The target is a YbaK/aminoacyl-tRNA synthetase-associated domain-containing protein, from a family known for editing mischarged tRNAs. The site considered here combines a short helix, several strands and their neighbouring loops.

Target sequence: MTTAKTAEDLFRFLDELGIAHKTKTHPPVFTVAESVSMRDEIPGGHTKNLFVKDKKDNFFLLTVEENASVDLKTVHTIIGAASKVSFGKPEKLMEYLGVAPGSVTAFGAINDTGKNVTFVLDKDLMEHDIINCHPLSNDATTSIGRDDLIRFMEATGHTPLVLKVSG

Starting minibinder (75 residues): MSKAELIERLREEFEEQLEEMPPEQREERRPEFDRVIRKAERRGDPEDVEFLLEYFAQQGFIDAISVIFGDDDDD

Co-folded model of the target and the binder:
Amino acid sequence: MTTAKTAEDLFRFLDELGIAHKTKTHPPVFTVAESVSMRDEIPGGHTKNLFVKDKKDNFFLLTVEENASVDLKTVHTIIGAASKVSFGKPEKLMEYLGVAPGSVTAFGAINDTGKNVTFVLDKDLMEHDIINCHPLSNDATTSIGRDDLIRFMEATGHTPLVLKVSG
Amino acid sequence: MSKAELIERLREEFEEQLEEMPPEQREERRPEFDRVIRKAERRGDPEDVEFLLEYFAQQGFIDAISVIFGDDDDD
């Protein structure tokens, strides 16, 4: 009954919202060199995602530029976490966001029907007009407008925080 | 737990990931893992190594140096 949404489910959801998107397939990316090559081919801001939690089990997904630095020892003061953060375990990643390790993405909000995760979009990332995220798999990259990413998250029931978490 | 103990845990995690890879990928990934270990030994405190362990469990390998230590080159 609670089967994780697929990339096709995501695309259907975006289409129903009238959100333009474009997807390019590629081999899964496992090395830094592979990541750099793909970034050169696809314009826009490329993302990485840090799935973190505090000691009271409040979960956050921090979406930043792929090459950004985040001060994990102090980020809790920015995002309003109850304590210093640690990374969420893979079991919670699958439970809340429906993605495996290596496929973490802001689009995972479509799977967080319980609103268990607070989504944080980095201010520097949101300077890009186009944002690139994995569509719930690591063998493709989906381009979406910056404002449309926010519309997507609102349609899933989440109000993303736009904060300066990169360093 | 001491930094040295945490680094040994990190080496064990890397070896486990390498064993799950096709042989061709192992030769490409091992130097990258060695670089992460060297950076952790040189610059990291125990908390940094704990973040590396957690990061690899969540993400697999990609860009761990940037995430944990920033984009600094070695001095």

All structures and binding changes below were computed by a predictive model, and none was measured. The starting design could not be placed on the target with confidence. Each variant was made from the current lead and compared with it, and mutations always refer to the binder.

## Variant 1

Arg29Tyr, Asp45Ala, Phe51Tyr and Tyr55Phe together lowered predicted affinity. The mutations removed charges from helix 2 and the following loop and exchanged aromatic residues in helix 3. Neither design had a reliable binding mode, so contacts could not explain the loss.

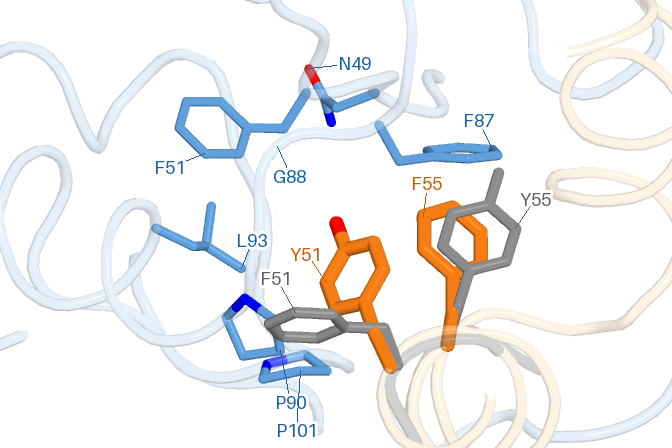
Phe51Tyr and Tyr55Phe near target Phe51, Phe87 and Pro101, with the old binder laid onto the new pose (old side chains gray, new ones orange, target residues blue). The close-ups each come from a single predicted structure, whose polar contacts are dashed; some don't hold up in repeat predictions, and the text doesn't count them.

## Variant 2

With Glu54Asp and Asp63Glu, predicted affinity decreased. Both kept their negative charge, shortening a side chain in helix 3 and lengthening one in the next loop. The binder's placement remained uncertain, leaving no structural explanation.

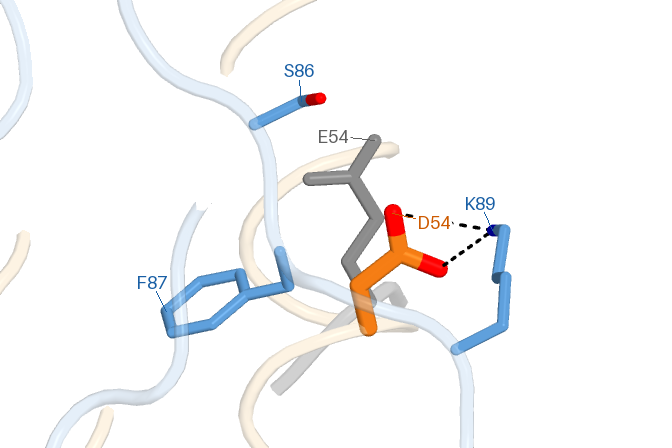
Glu54Asp beside target Ser86, Phe87 and Lys89.

## Variant 3

Glu13Lys and Glu47Asp produced a predicted loss. The pair reversed a charge in helix 1 and shortened an acid in helix 3, again without a dependable interface to interpret. The starting design remained the current lead.

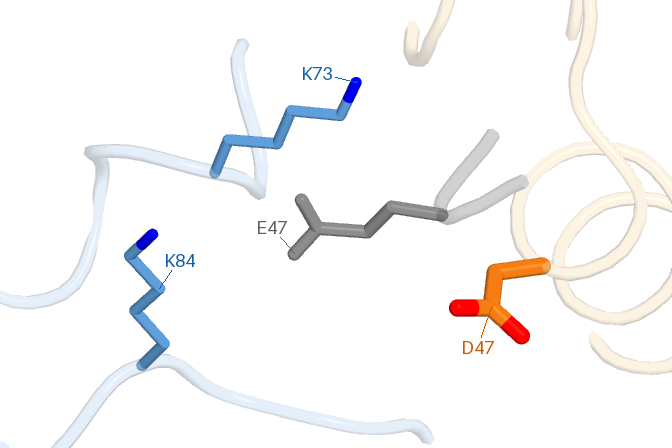
Glu47Asp beside target Lys73 and Lys84.

## Variant 4

Gln25Ser, Glu28Gln, Asp63His and Asp71Pro raised predicted affinity, and a well-defined complex emerged. In helix 2, Ser25 lay against target Phe30, while Gln28 touched and hydrogen-bonded to target Thr31. In the loops, His63 rested against target Lys48 and Glu66, hydrogen-bonding to the latter, and Pro71 met target Ser69.

Removing an acid beside target Glu66 may have relieved repulsion, although no mutation was tested alone. All four were carried forward.

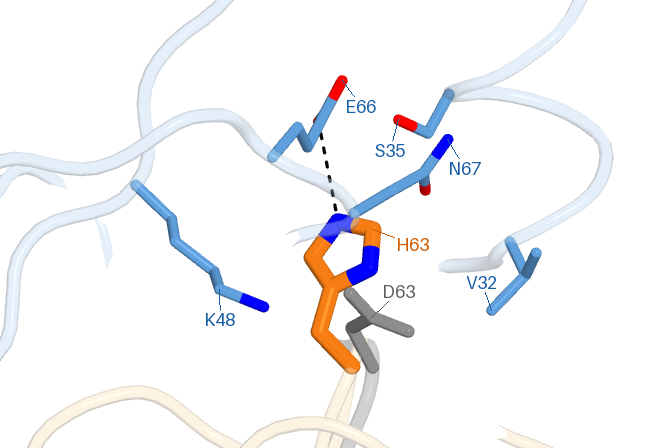
Asp63His near target Ser35, Lys48 and Glu66.

## Variant 5

Predicted affinity fell with Phe51Met, Gln59Val, His63Asn and Ser66His, and the binding mode became uncertain. In the current lead, binder Phe51 lay against target Leu72 and Phe87. Binder Gln59, His63 and Ser66 hydrogen-bonded to the target's Asn49 backbone, Glu66 and Lys48, respectively. Losing the aromatic ring or disturbing these bonds could each have contributed.

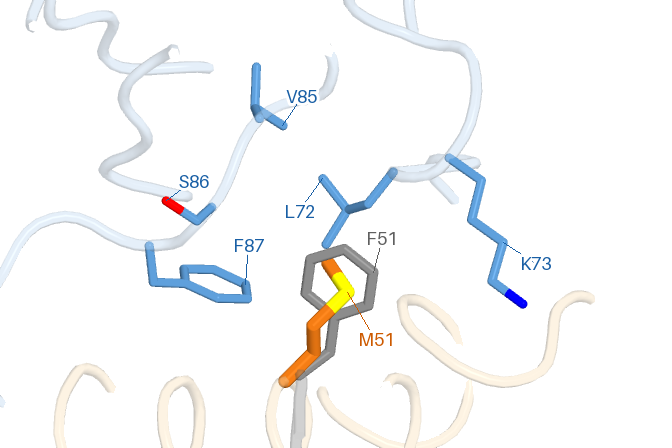
Phe51Met near target Leu72, Val85 and Phe87.

## Variant 6

Glu32Lys and Val67Thr caused a large predicted loss, with no reliable placement. Glu32 in helix 2 had contacted target Thr31 and hydrogen-bonded to the backbone of target Val32, a role probably better suited to a carboxylate than to lysine. Val67 in helix 4 had nestled against target Lys48 and Leu50, where threonine would bring a hydroxyl into a largely nonpolar contact.

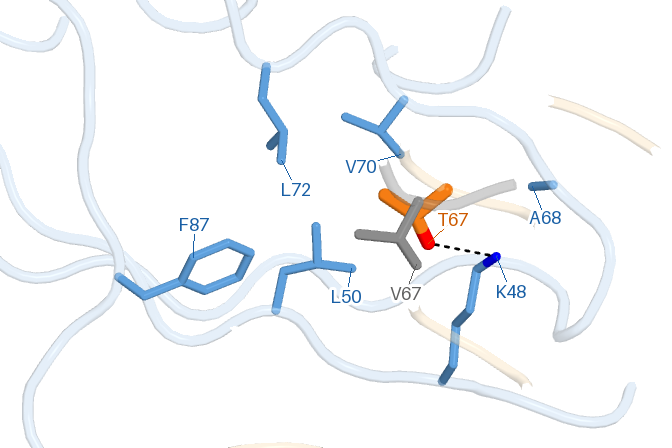
Val67Thr near target Lys48, Leu50 and Leu72.

## Variant 7

The combination of Pro22Ser, Asp48Asn, Phe51Ile and Ile62Asp sharply decreased predicted affinity, and the complex was no longer well defined. Binder Pro22 had only grazed target Phe30, but the others had clearer roles. Asp48 formed a salt bridge with target Lys73, binder Phe51 covered target Leu72 and Phe87, and Ile62 lay on target Thr31 and Val32. The variant thus removed a paired charge, lost a ring and put an acid on a nonpolar surface, any of which may have mattered.

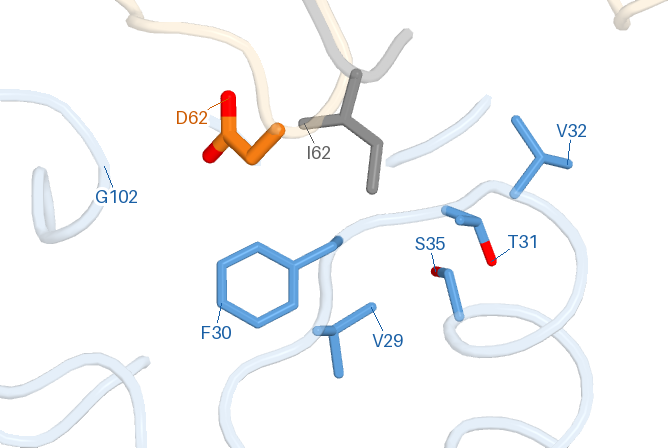
Ile62Asp near target Phe30, Thr31 and Val32.

## Variant 8

Gln59Asp and Ile62Pro gave a predicted gain. At the end of helix 3, Gln59 had hydrogen-bonded to the target's Asn49 backbone and touched its Val104, whereas Asp59 bonded to the backbone of target Gly102. Pro62 kept isoleucine's contacts with target Thr31 and Val32 and may have stiffened the loop.

Binder Gln58 also gained contact with target Phe87, and His63 formed hydrogen bonds with target Ser35 and the Lys48 backbone. Binder Arg29 and Pro71 lost their contacts with target Phe30 and Ser69, respectively. Both mutations entered the current lead.

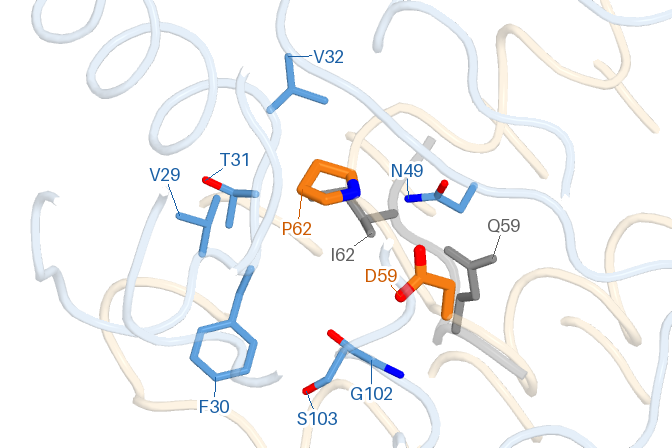
Ile62Pro and Gln59Asp near target Thr31, Val32 and Gly102.

## Variant 9

With Met21Gln, Tyr55Arg, Phe61Tyr and Pro62Glu, predicted affinity was far lower and the placement doubtful. Binder Met21 had touched target Phe30, Tyr55 target Phe87, Phe61 target Lys48 and Glu66, and Pro62 target Thr31 and Val32. Every replacement was more polar, plausibly weakening this packing. As in variant 7, an acid at binder position 62 accompanied a large loss, though it was isolated in neither.

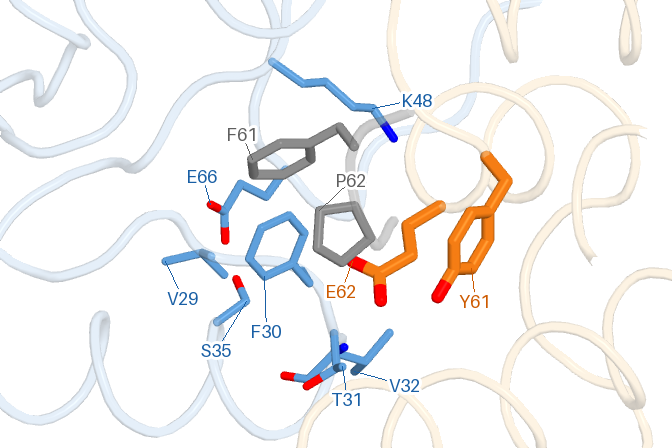
Pro62Glu and Phe61Tyr near target Thr31, Val32, Lys48 and Glu66, with the variant laid onto the earlier design's pose.

## Variant 10

Met21Val, Glu47Asp, Gln58Phe and Val67Ile underperformed the current lead in silico. The shorter Val21 and Asp47 scarcely reached their former partners, target Phe30 and Lys73. Ile67 kept its backbone hydrogen bond to target Val70 but traded contact with target Leu72 for Leu50.

Gln58 in helix 3 had hydrogen-bonded to the backbone of target Phe51, Gly88 and Gly102. Phe58 instead lay among target Phe51, Leu93, Pro101 and Val104 without those bonds. The new hydrophobic contacts apparently did not offset what was lost across the variant.

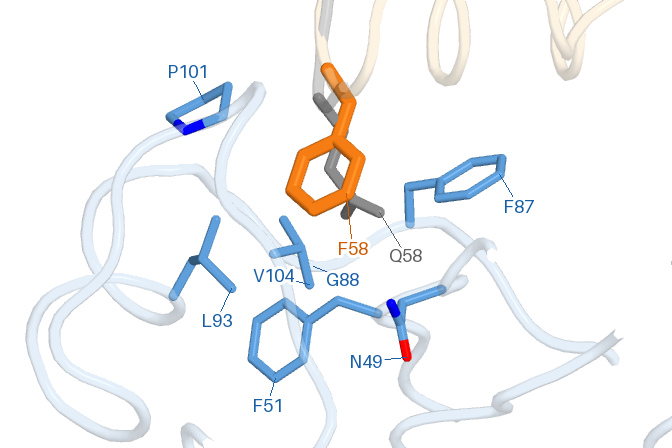
Gln58Phe among target Phe51, Leu93, Pro101 and Val104.

## Variant 11

Predicted affinity dropped steeply with Gln28Asn and Glu54Phe, leaving the binding mode unresolved. Binder Gln28 had hydrogen-bonded to target Thr31, which the shorter asparagine might not reach. Glu54 had rested against target Phe87, where a bulky ring may have been hard to accommodate.

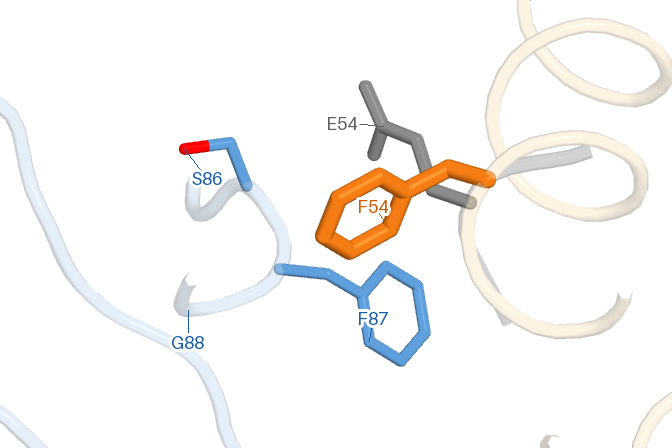
Glu54Phe near target Ser86, Phe87 and Gly88, with the variant laid onto the earlier design's pose.

## Variant 12

Asp45Met and Phe51Thr decreased predicted affinity. Binder Asp45 had formed a salt bridge with target Lys73, whereas Met45 made no lasting contact. Thr51 still touched target Phe87 but, unlike phenylalanine, did not reach target Leu72. Binder Glu47 also lost contact with target Lys73, and His63 lost its bonds to target Ser35 and Lys48. Both charge pairing and hydrophobic coverage therefore appeared to suffer.

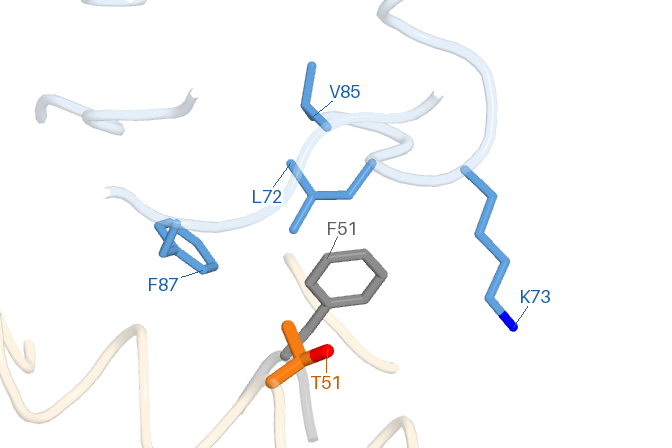
Phe51Thr near target Leu72, Lys73 and Phe87.

## Variant 13

Ala57Ile and Phe61Leu outperformed the current lead in silico. Ile57 in helix 3, like alanine, only brushed target Pro101. In the loop, Leu61 gave up phenylalanine's contacts with target Lys48 and Glu66 and lightly touched target Phe30, while binder His63 lost its bond to the target's Lys48 backbone. These contacts did not explain the gain, which may have come from packing within the binder. Both mutations were retained.

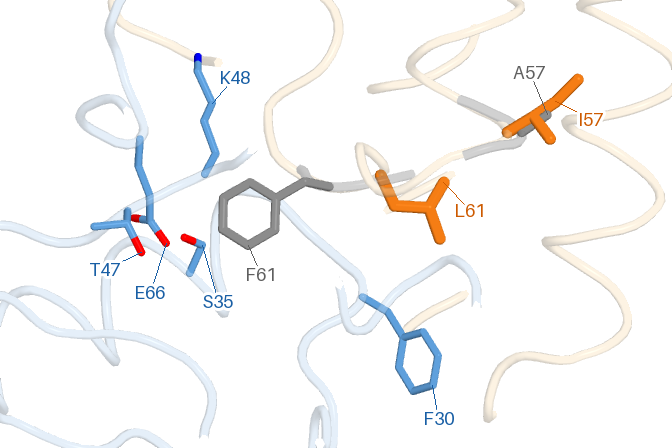
Phe61Leu and Ala57Ile, shown with target Phe30, Lys48 and Glu66.

## Variant 14

Gln58Ser alone caused a large predicted loss, and the binder could no longer be placed reliably. Glutamine had lain against target Phe51 and Phe87 while hydrogen-bonding to the backbone of target Phe51 and Gly88. Serine is also polar, but was probably too short for either role.

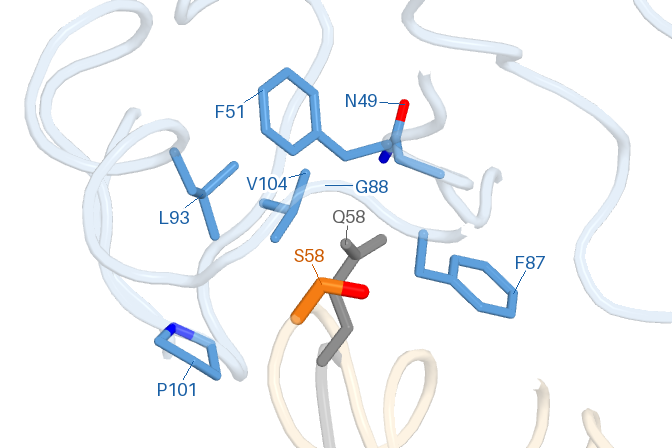
Gln58Ser near target Phe51, Phe87 and Gly88.

## Variant 15

With Gln58Tyr and Asp74Ile, predicted affinity fell sharply and the pose became uncertain. Asp74, in the binder's tail, had made no persistent target contact, so position 58 was the likelier cause. Tyrosine could not reproduce glutamine's amide bonds, and its hydroxyl may have fitted poorly in the space that phenylalanine occupied in variant 10.

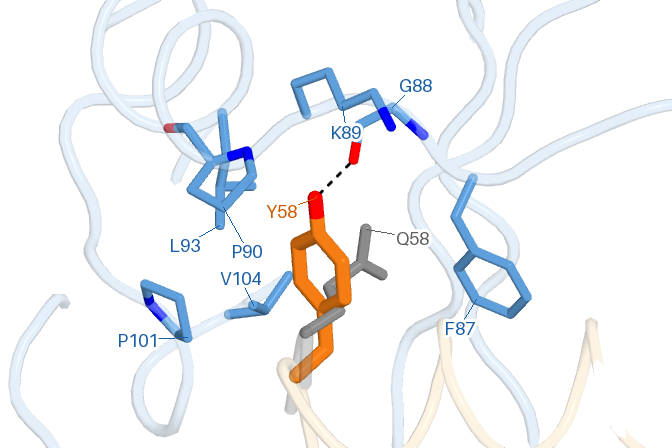
Gln58Tyr near target Phe87, Leu93 and Pro101.

## Variant 16

Gln58Arg left predicted affinity far lower, again without a trustworthy pose. Arginine can donate hydrogen bonds, but it is longer than glutamine and would bring a charge among target Phe51, Phe87 and Leu93. Taken together, the substitutions suggested that this position needed both glutamine's reach and its neutral amide.

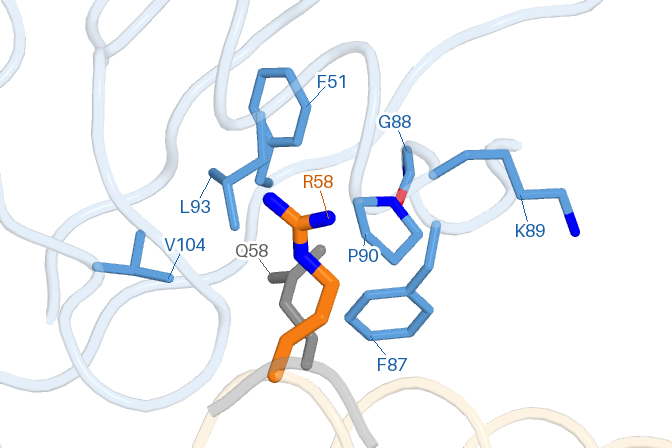
Gln58Arg near target Phe51, Phe87 and Leu93, with the variant laid onto the earlier design's pose.

## Variant 17

Gln28Val, Tyr55Phe, Asp59Glu and Ile68Phe resulted in a predicted loss. Val28 still touched target Thr31 but could not hydrogen-bond to it. Glu59 contacted target Val104 but lacked aspartate's bonds to the backbone of target Gly102 and Ser103. Phe55 preserved tyrosine's contacts with target Leu50 and Phe87, and Phe68 met target Leu72 more fully than isoleucine had.

Binder His63 also lost its bond to target Ser35. As in variant 10, added packing did not appear to compensate for missing hydrogen bonds.

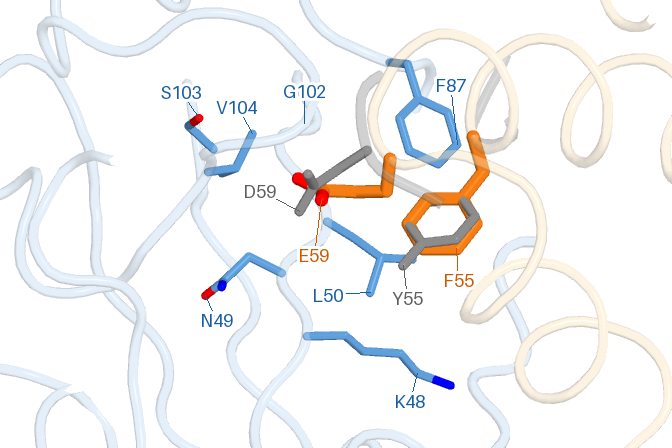
Tyr55Phe and Asp59Glu near target Leu50, Phe87, Gly102 and Val104.

## Variant 18

Arg29Ala increased predicted affinity by a large margin. Arg29 in helix 2 had hydrogen-bonded to the backbone of target Phe30 and lain against target Thr31, which alanine only skimmed. However, binder Glu32 gained a bond to the backbone of target Ala33, and Gln58 gained one to the backbone of target Asn49 along with contact to target Val104. Gln58 no longer packed against target Phe51, and His63 lost its bond to target Ser35.

Removing the long side chain may have let the binder seat better, outweighing arginine's own contacts. The mutation was kept.

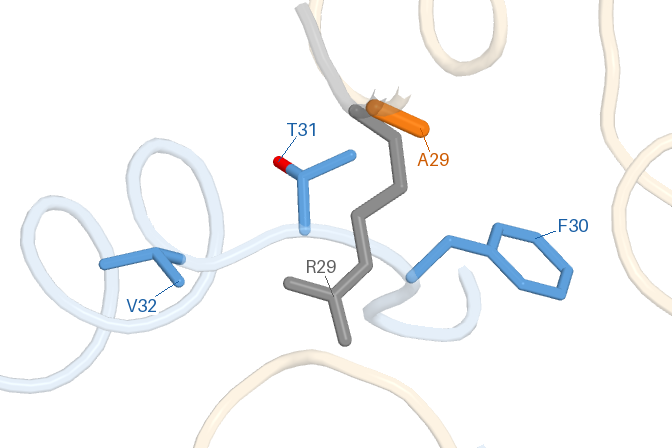
Arg29Ala beside target Phe30, Thr31 and Val32.

## Final design

Variant 18 was the best design overall, with a confidently modelled interface and far higher predicted affinity than the start. It carried Gln25Ser, Glu28Gln, Arg29Ala, Ala57Ile, Gln59Asp, Phe61Leu, Ile62Pro, Asp63His and Asp71Pro.

Final sequence: MSKAELIERLREEFEEQLEEMPPESREQARPEFDRVIRKAERRGDPEDVEFLLEYFIQDGLPHAISVIFGPDDDD

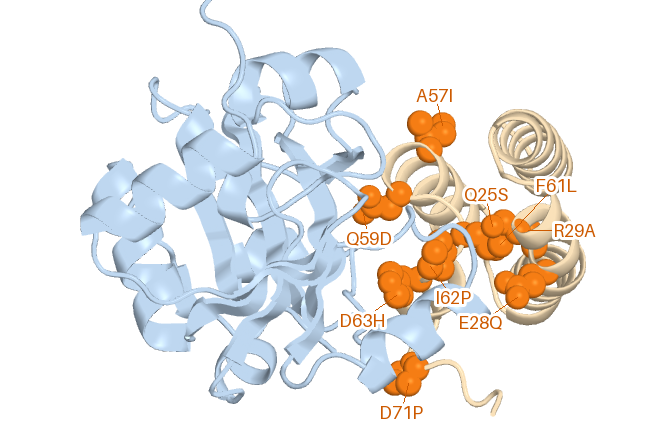
The final complex, with the target pale blue, the binder pale orange and side chains that differ from the start as orange spheres.

## What the predictions favor

The clearest preferences were for glutamine at binder position 58, hydrogen-bonding to the backbone of target Asn49 and Phe51, and for a small residue, alanine, at position 29. The others rested on combined mutations and modelled contacts and were less certain.

The target's hydrophobic patch of Leu50, Leu72 and Phe87 favored binder Phe51, Tyr55 and Val67, with Glu54 at its edge. Target Phe30 and Thr31 were covered by binder Met21, Pro22, Ser25 and Pro62, while Gln28 and Glu32 supplied hydrogen bonds to the target's Thr31 and its Val32–Ala33 backbone. Target Lys73 and Lys84 favored acids at binder positions 45, 47 and 48, and target Lys48 and Glu66 paired with the polar binder residues His63 and Ser66.

The predictions argued against replacing Gln58, putting an acid at position 62, shrinking binder Phe51, removing the acids facing target Lys73, or trading well-placed hydrogen bonds for hydrophobic bulk.